# Side-chain replacements in a minibinder against a Pseudomonas DUF3168 domain-containing protein

Target sequence: MIETHIAARLGALAGGHVYPEIAPPDAPVPRITWLGVGVATGWVLSGWDGSQDATLQVDAWAGNKLLALELANAVFEVMTRPGPGFTVGQAQRLPDDYESDTRLFRVSWEFMLQP

Starting binder sequence: LLKLLKKLFDIAQIIYANAKKENRDKYKKVRKAIRKSKKSEKEKKKLLEKAWNEYARIHNALDAAFKPILAAYERIKAILESQ

Predicted starting complex, target first:
């Protein structure tokens, strides 16, 4: 399952505070969330068999922008490194954001995963 | 016949993905409303935990419902490819 490989790649970052989709309200910061995106492979990641490209959004969350940027740079390094399960064919930054109800800065990557 | 199987599976994936997105969006709205409310921090913590548990329940139920659909797709695909 590609989700296991995503979790393993990200697992050492942010003190291990890595969550699929949405983190629990008491989750420590800085933290990482990841989400399968894209129409062709939208929610297929839990069942993806590696026969098609998949698009993954990875969000770095922190209480200040510089920490979120630093974490996002670490995400880029581990995701673009050769490893089991997938390769990254393309990576791009998504617009930075601030989530006002949690008071967290978000810095995001979009990765095109290849089997 | 493989093309028809793929089309049916793609429809199931779209339904699953939309349901998961709806669950996320609903939770974020409830979370925002709780945090903006004038309730005590103790009450907010309880309500946030309840909202998270409902999100997690639906998330897990959707995954549990989709898992056998994926397994059936993979099994039927393998049979058809062996012909």
């Amino acid at each position: 399952m590609i989700e296991t490989h995503i979790a393993a790649r990200l697992g050492a970052l942010a003190g291990g505070h890595v969550y699929p989709e949405i983190a629990p309200p008491d989750a420590p910061v800085p933290r990482i969330t990841w989400l399968g995106v894209g129409v062709a492979t939208g929610w297929v990641l839990s069942g993806w068999d590696g026969s098609q490209d998949a698009t993954l959004q990875v969000d770095a969350w922190a209480g200040n922008k510089l920490l979120a940027l630093e974490l996002a740079n670490a995400v880029f390094e581990v995701m673009t490194r050769p490893g089991p399960g997938f390769t990254v064919g393309q990576a791009q930054r998504l617009p930075d954001d601030y989530e006002s109800d949690t008071r967290l800065f978000r810095v995001s990557w979009e990765f095109m995963l290849q089997p | 016949l493989l093309k028809l199987l793929k089309k049916l599976f793609d429809i199931a994936q779209i339904i699953y993905a939309n349901a998961k997105k709806e669950n996320r969006d609903k939770y974020k709205k409830v979370r925002k409303a709780i945090r903006k409310s004038k309730k005590s921090e103790k009450e907010k913590k309880k309500l946030l935990e309840k909202a998270w548990n409902e999100y997690a329940r639906i998330h897990n139920a959707l995954d549990a419902a989709f898992k056998p659909i994926l397994a059936a797709y993979e099994r039927i695909k393998a049979i058809l490819e062996s012909q």

The target is a DUF3168 domain-containing protein from Pseudomonas, possibly one domain of it, and the binder is a helical protein of 83 residues. The site consists largely of target loops: E21–D26, a stretch from V39 to D49, and an acidic patch around E99 and D101. Binder helix 1 presents K20, R24, Y27 and K28 to target E21 and I22, and R31 and R35 to the acidic patch. Helix 2 lays W52, Y55 and H59 along target E21–P25, while its K77 pairs with target D49.

All structures and effects on binding described here are computed, and none has been measured. Each round modifies the current lead, initially the starting binder, and is judged against it. Replacements always refer to the binder.

## Around target E21 and V44

Round 1 tests R24I, which is predicted to diminish binding. Binder R24 forms a salt bridge with target E21 and rests against target I22 and L35. Isoleucine offers a nonpolar surface but lacks the reach and charge of arginine, which plausibly accounts for the loss. The variant cannot be placed reliably on the target, so its own contacts are unknown.

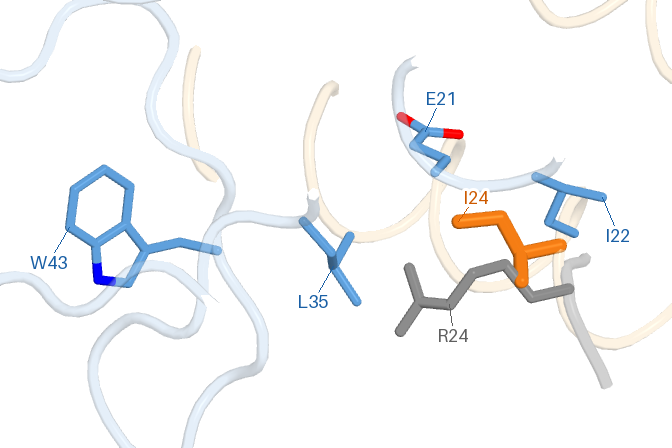
R24I beside target E21, I22, L35 and W43, with the old side chain in gray, the new one in orange and target residues in blue. Each close-up shows one of several predicted models, with close polar atoms joined by dashes; some don't hold up in repeat predictions, and the text doesn't count them.

In round 2, Q13F is also predicted to diminish binding. Binder Q13, on helix 1, only grazes target V44, and the variant has no dependable binding mode. A rigid aromatic ring may fit poorly here, but so slight an original contact does not explain the result.

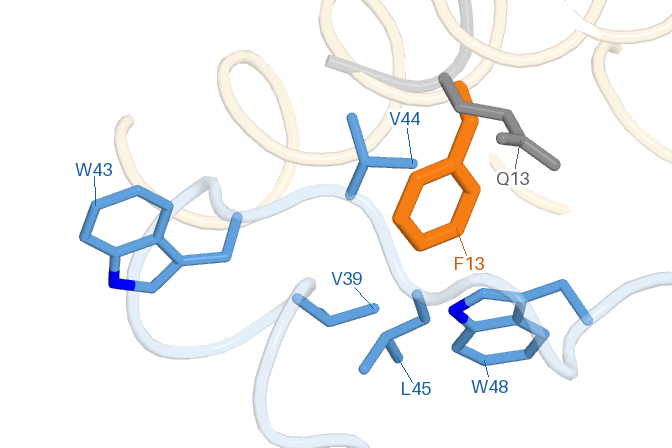
Q13F with target V39, W43, V44, L45 and W48.

R24H, in round 3, is predicted to diminish binding sharply, and the binder's position becomes uncertain. Histidine is polar, but it is shorter than arginine and mostly uncharged at neutral pH. Together with R24I, this suggests that position 24 needs a long cation able to meet target E21 while lying against target I22.

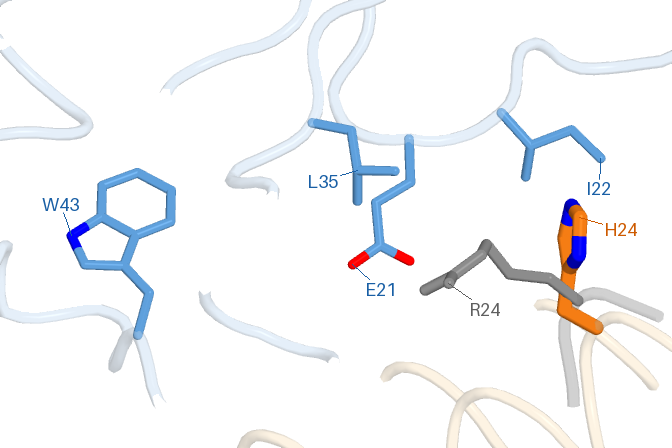
R24H with target E21, I22, L35 and W43.

Round 4 combines K20G/L70K/E74L, and predicted binding is greatly diminished. In the current lead, binder K20 forms a salt bridge with target E21, L70 brushes target G47, and E74 has no persistent partner. Glycine removes the ion pair and tends to destabilize helices, but with no trustworthy model of the complex and no single replacements to compare, the cause cannot be assigned.

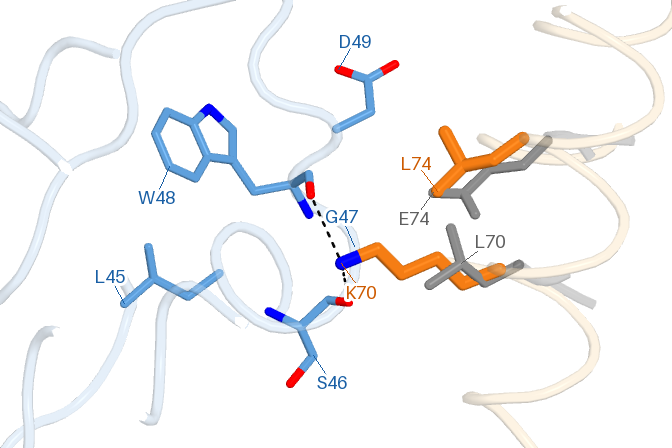
L70K/E74L with target L45, S46, G47, W48 and D49.

R35L/Y55I/L70G, in round 5, is likewise predicted to diminish binding severely. Leucine cannot reproduce the salt bridge from binder R35 to target D101. Isoleucine lacks the hydroxyl and ring of binder Y55, which hydrogen-bonds to target E21 and lies against target I22, and glycine removes the side chain near target G47. No clear docking emerges, and any of these changes could contribute.

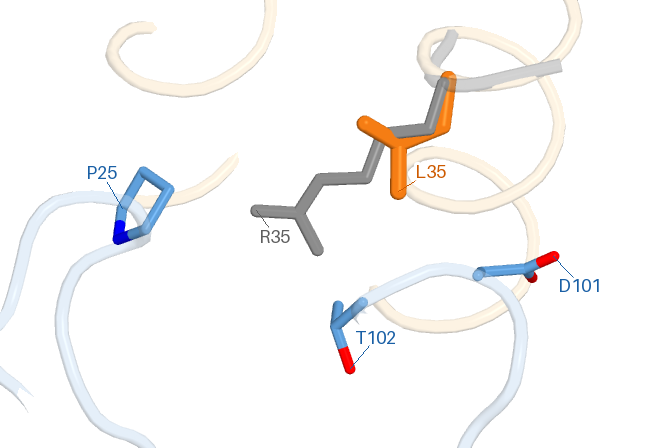
R35L with target P25, D101 and T102.

Round 6 introduces H59N, which leaves predicted binding about the same. Binder H59, on helix 2, leans on target E21, whereas the smaller asparagine scarcely reaches it. The histidine contact therefore seems to add little. The starting binder remains the current lead.

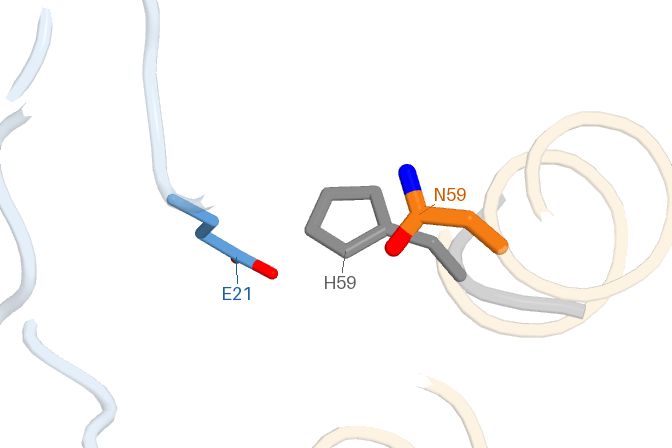
H59N with target E21.

## The target's P24–P25 segment and W43

In round 7, W52N is predicted to diminish binding strongly. Binder W52 spreads across target I22, A23, P24 and P25, and proline rings are good partners for a broad aromatic face. A small amide cannot cover that surface, which may be why the variant settles into no well-defined position.

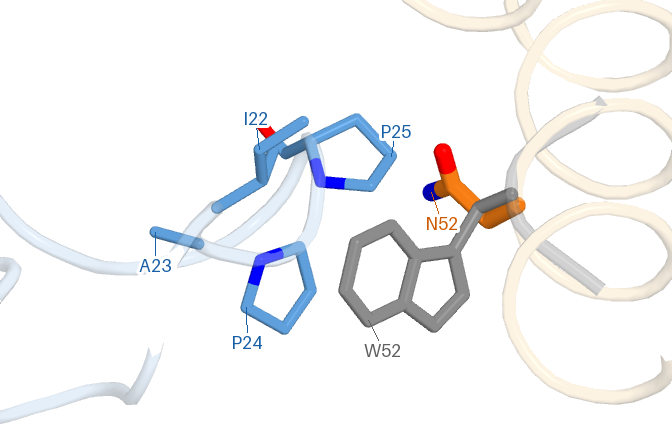
W52N with target I22, A23, P24 and P25, the variant laid onto the earlier design's pose.

E49Q, in round 8, is predicted to boost binding and is carried forward in the current lead. Binder E49 makes no lasting contact, while glutamine lightly meets target P25 and D26. Elsewhere, binder R24 loses its contact with target L35. Because the new contacts are faint, a likelier explanation is the removal of a negative charge near target D26.

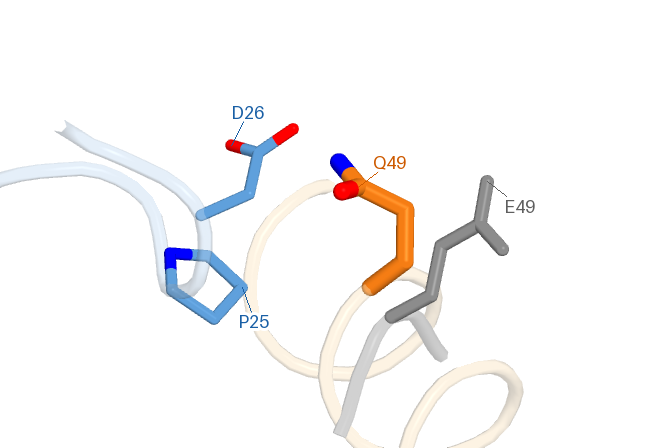
E49Q with target P25 and D26.

Round 9 tests D10K, with no appreciable change in predicted binding. Binder D10 has no regular partner, and lysine just reaches target W43 and Q52, while binder A17 gains a contact with target V44. These peripheral additions appear to be worth little, and the replacement is not kept.

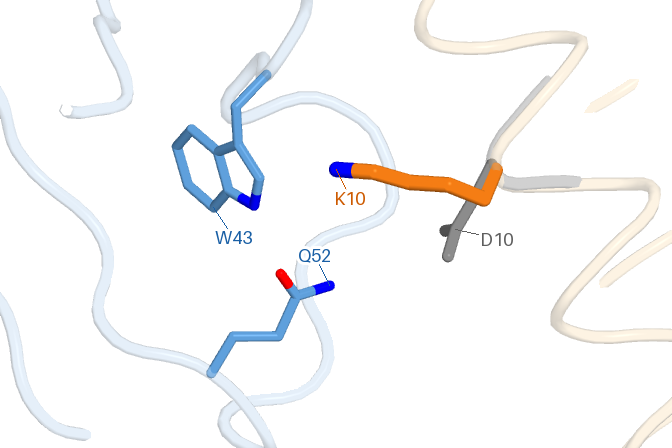
D10K with target W43 and Q52, the old binder laid onto the new pose.

Q13V/R24A/L48M, in round 10, is predicted to diminish binding markedly, and its placement is unresolved. In the current lead, binder Q13 skims target T41, G42, V44 and Q52, and binder L48 skims target P25. Binder R24 is more firmly engaged, with target E21 and I22. Its truncation is the natural suspect given rounds 1 and 3, although this combination does not isolate it.

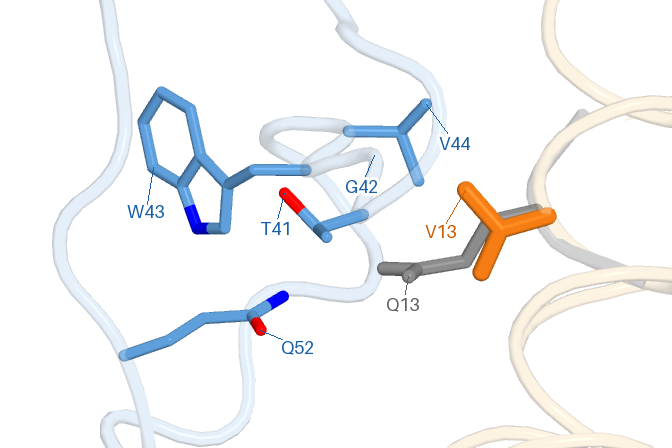
Q13V with target T41, G42, W43, V44 and Q52, the variant laid onto the earlier design's pose.

## Both helices at target P20–I22

Round 11 makes the replacement H59K, which is predicted to boost binding and joins E49Q in the current lead. Beforehand, binder H59 contacts and hydrogen-bonds to target E21. Lysine gives up that bond but lies along both target P20 and E21. Elsewhere, binder Q13 gains contact with target W43, binder R24 regains target L35, and binder W52 adds a hydrogen bond to the backbone of target I22. Since asparagine made no difference at position 59, the benefit may come from lysine's length and its positive charge near target E21, although no salt bridge is modelled.

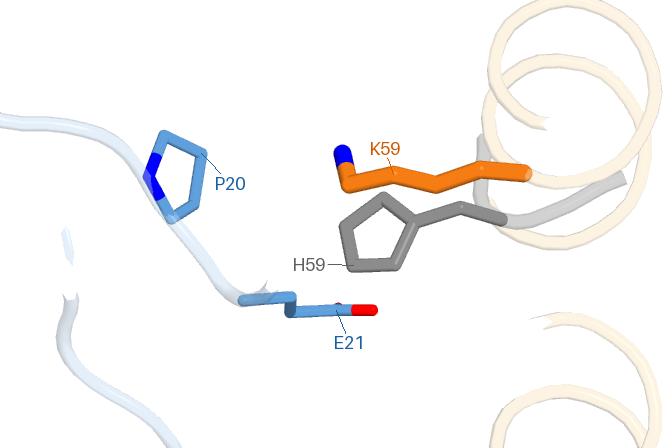
H59K with target P20 and E21.

With Y55V, in round 12, predicted binding is diminished. Valine cannot make tyrosine's hydrogen bond to target E21 and keeps only a glancing contact with target I22. The effect spreads: binder K28 loses contact with target I22, binder W52 loses its bond to that residue's backbone, and binder Q13 leaves target W43. Tyrosine thus appears to help seat the target loop against both helices.

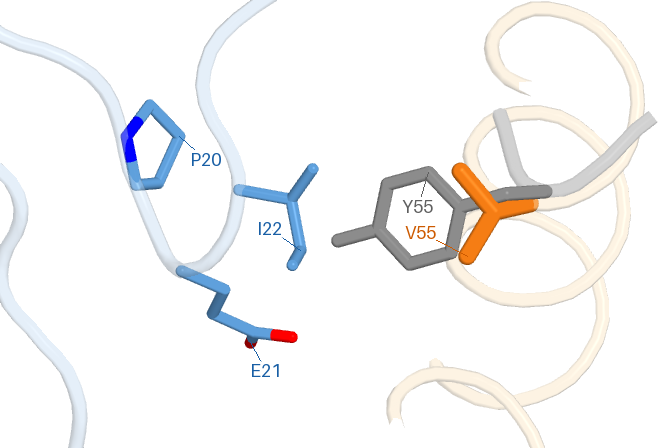
Y55V with target P20, E21 and I22.

Round 13 combines Y16E/K20T/F66L and is predicted to diminish binding substantially. Binder Y16 rests on target V44 and S46, and binder F66 on target S46, but their replacements make only marginal contact with this stretch. Threonine at position 20 trades the salt bridge to target E21 for a light touch. The hydrogen bond from binder Q13 to the target S46 backbone and the salt bridge from binder K77 to target D49 also disappear. Separate parts of the interface loosen together, so no single replacement can be blamed.

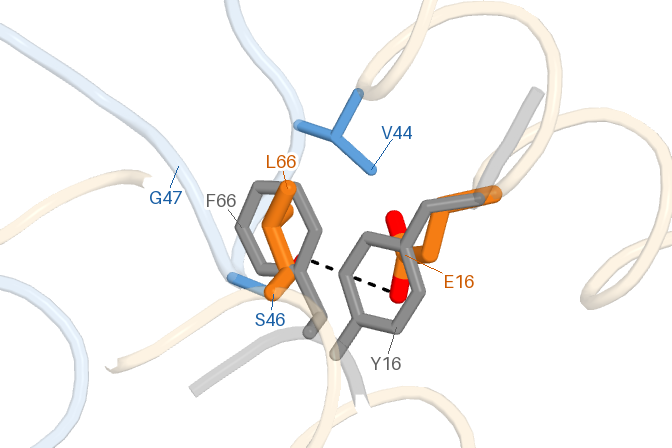
Y16E/F66L with target V44, S46 and G47.

## The target's acidic residues and their surroundings

K28A/R35H/L48Y, in round 14, is predicted to diminish binding greatly. In the current lead, binder K28, R35 and L48 contact target I22, D101 and P25, respectively, with R35 also hydrogen-bonding to the D101 backbone. The variant docks differently: its A28 meets target F76, its H35 meets target G89 and Q90 and hydrogen-bonds to target Q114, and its Y48 meets target T87 and G89. These contacts belong to another binding mode and apparently do not compensate for leaving the original one.

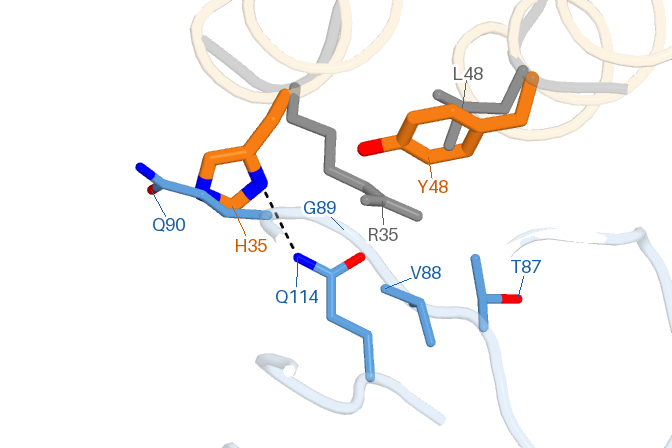
R35H/L48Y with target T87, V88, G89, Q90 and Q114, the old binder laid onto the new pose.

In round 15, R31H leaves predicted binding essentially unchanged and is not retained. Binder R31 forms salt bridges with target E99 and D101 and lies against target T102, while histidine keeps only a faint contact with T102. The contacts alone would suggest a loss. One possibility is that these ion pairs gain little over the interactions their charges would otherwise make with water.

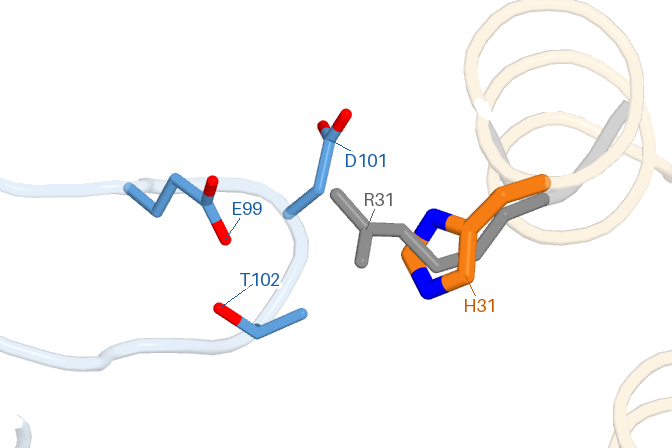
R31H with target E99, D101 and T102.

Round 16 tests R24L/W52I/K77Y, which is predicted to diminish binding severely and yields no reliable arrangement of the complex. It removes the charges that pair binder R24 with target E21 and binder K77 with target D49. It also removes binder W52, which covers target A23–P25 and hydrogen-bonds to the backbone of target I22 and A23. The result agrees with the single replacements at positions 24 and 52, but says little about position 77.

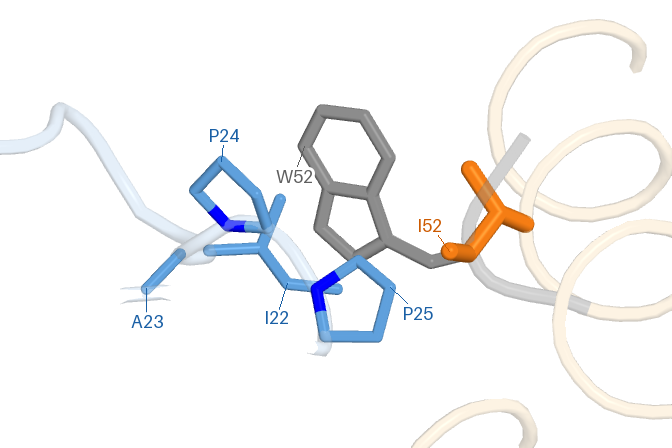
W52I with target I22, A23, P24 and P25.

Predicted binding holds roughly steady with L70Y in round 17, and the current lead stands. Tyrosine preserves leucine's contact with target G47, extends to target W48 and hydrogen-bonds to its backbone. However, binder E74 now lies close to the like-charged target D49, and binder Q13 loses its bond to the target S46 backbone. The gains and costs may cancel.

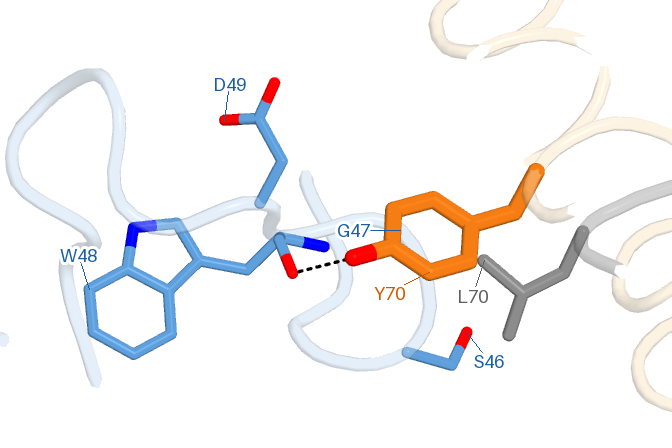
L70Y with target S46, G47, W48 and D49.

D10K/K26A/E74L, in round 18, is predicted to boost binding, and all three replacements enter the current lead. Binder D10, which by now rests against target W43, gives way to a lysine that grazes target V39. Position 26 has no sustained target contact before or after, and binder Q13 loses its bond to the target S46 backbone. Leucine at position 74 lightly meets target D49, where glutamate had no stable partner. Removing negative charge near an acidic target could explain the gain, but no one replacement can be credited, and D10K alone was neutral in an earlier lead.

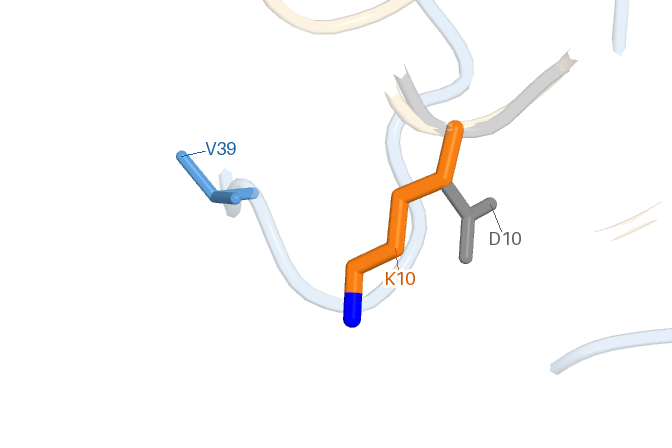
D10K with target V39, the old binder laid onto the new pose.

In round 19, K20R is predicted to diminish binding and is not kept. Both lysine and arginine form a salt bridge with target E21, so the contacts do not explain the difference. The bulkier guanidinium group may fit less well among the other binder side chains gathered at that glutamate.

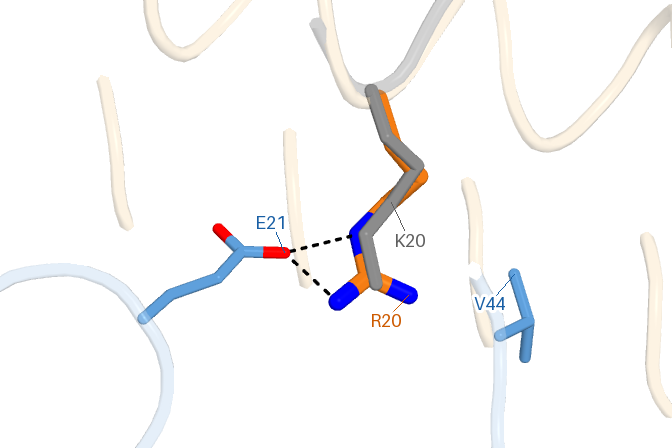
K20R with target E21 and V44.

## The assembled interface

The best design of the series carries D10K/K26A/E49Q/H59K/E74L. Together these replacements are predicted to boost binding greatly over the starting binder, and the interface is modelled with confidence.

Final binder sequence: LLKLLKKLFKIAQIIYANAKKENRDAYKKVRKAIRKSKKSEKEKKKLLQKAWNEYARIKNALDAAFKPILAAYLRIKAILESQ

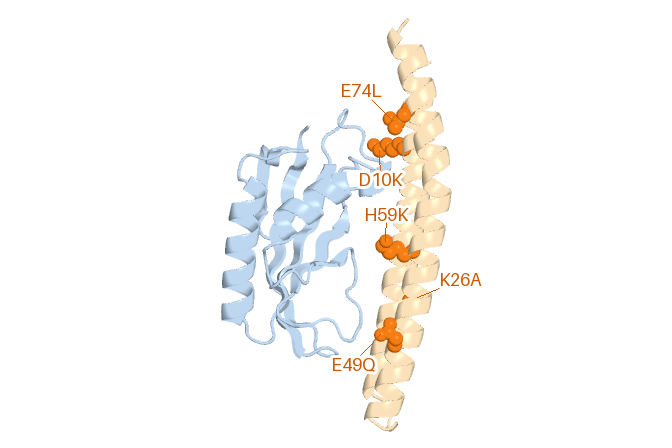
The whole final complex, with the target in pale blue, the binder in pale orange and side chains that differ from the start as orange spheres.

The predictions favor a binder that surrounds the target's E21–P25 loop. Binder position 24 calls for arginine, which pairs with target E21 and lies against target I22 and L35. Position 52 calls for tryptophan, which covers the prolines and bonds to the loop backbone, and position 55 for tyrosine, which engages both target E21 and I22. Lysine is preferred over arginine at position 20 and over histidine at position 59. Binder Y16, Y27, K28, R35, L48, L70 and K77 supply further contacts whose individual value is not established, while R31 can give up its salt bridges at little predicted cost.

At the edges, the predictions favor uncharged residues near target acids: glutamine at binder position 49 and, less certainly, leucine at 74. They disfavor shorter, uncharged side chains at 24, small ones at 52 or 55, and phenylalanine at 13.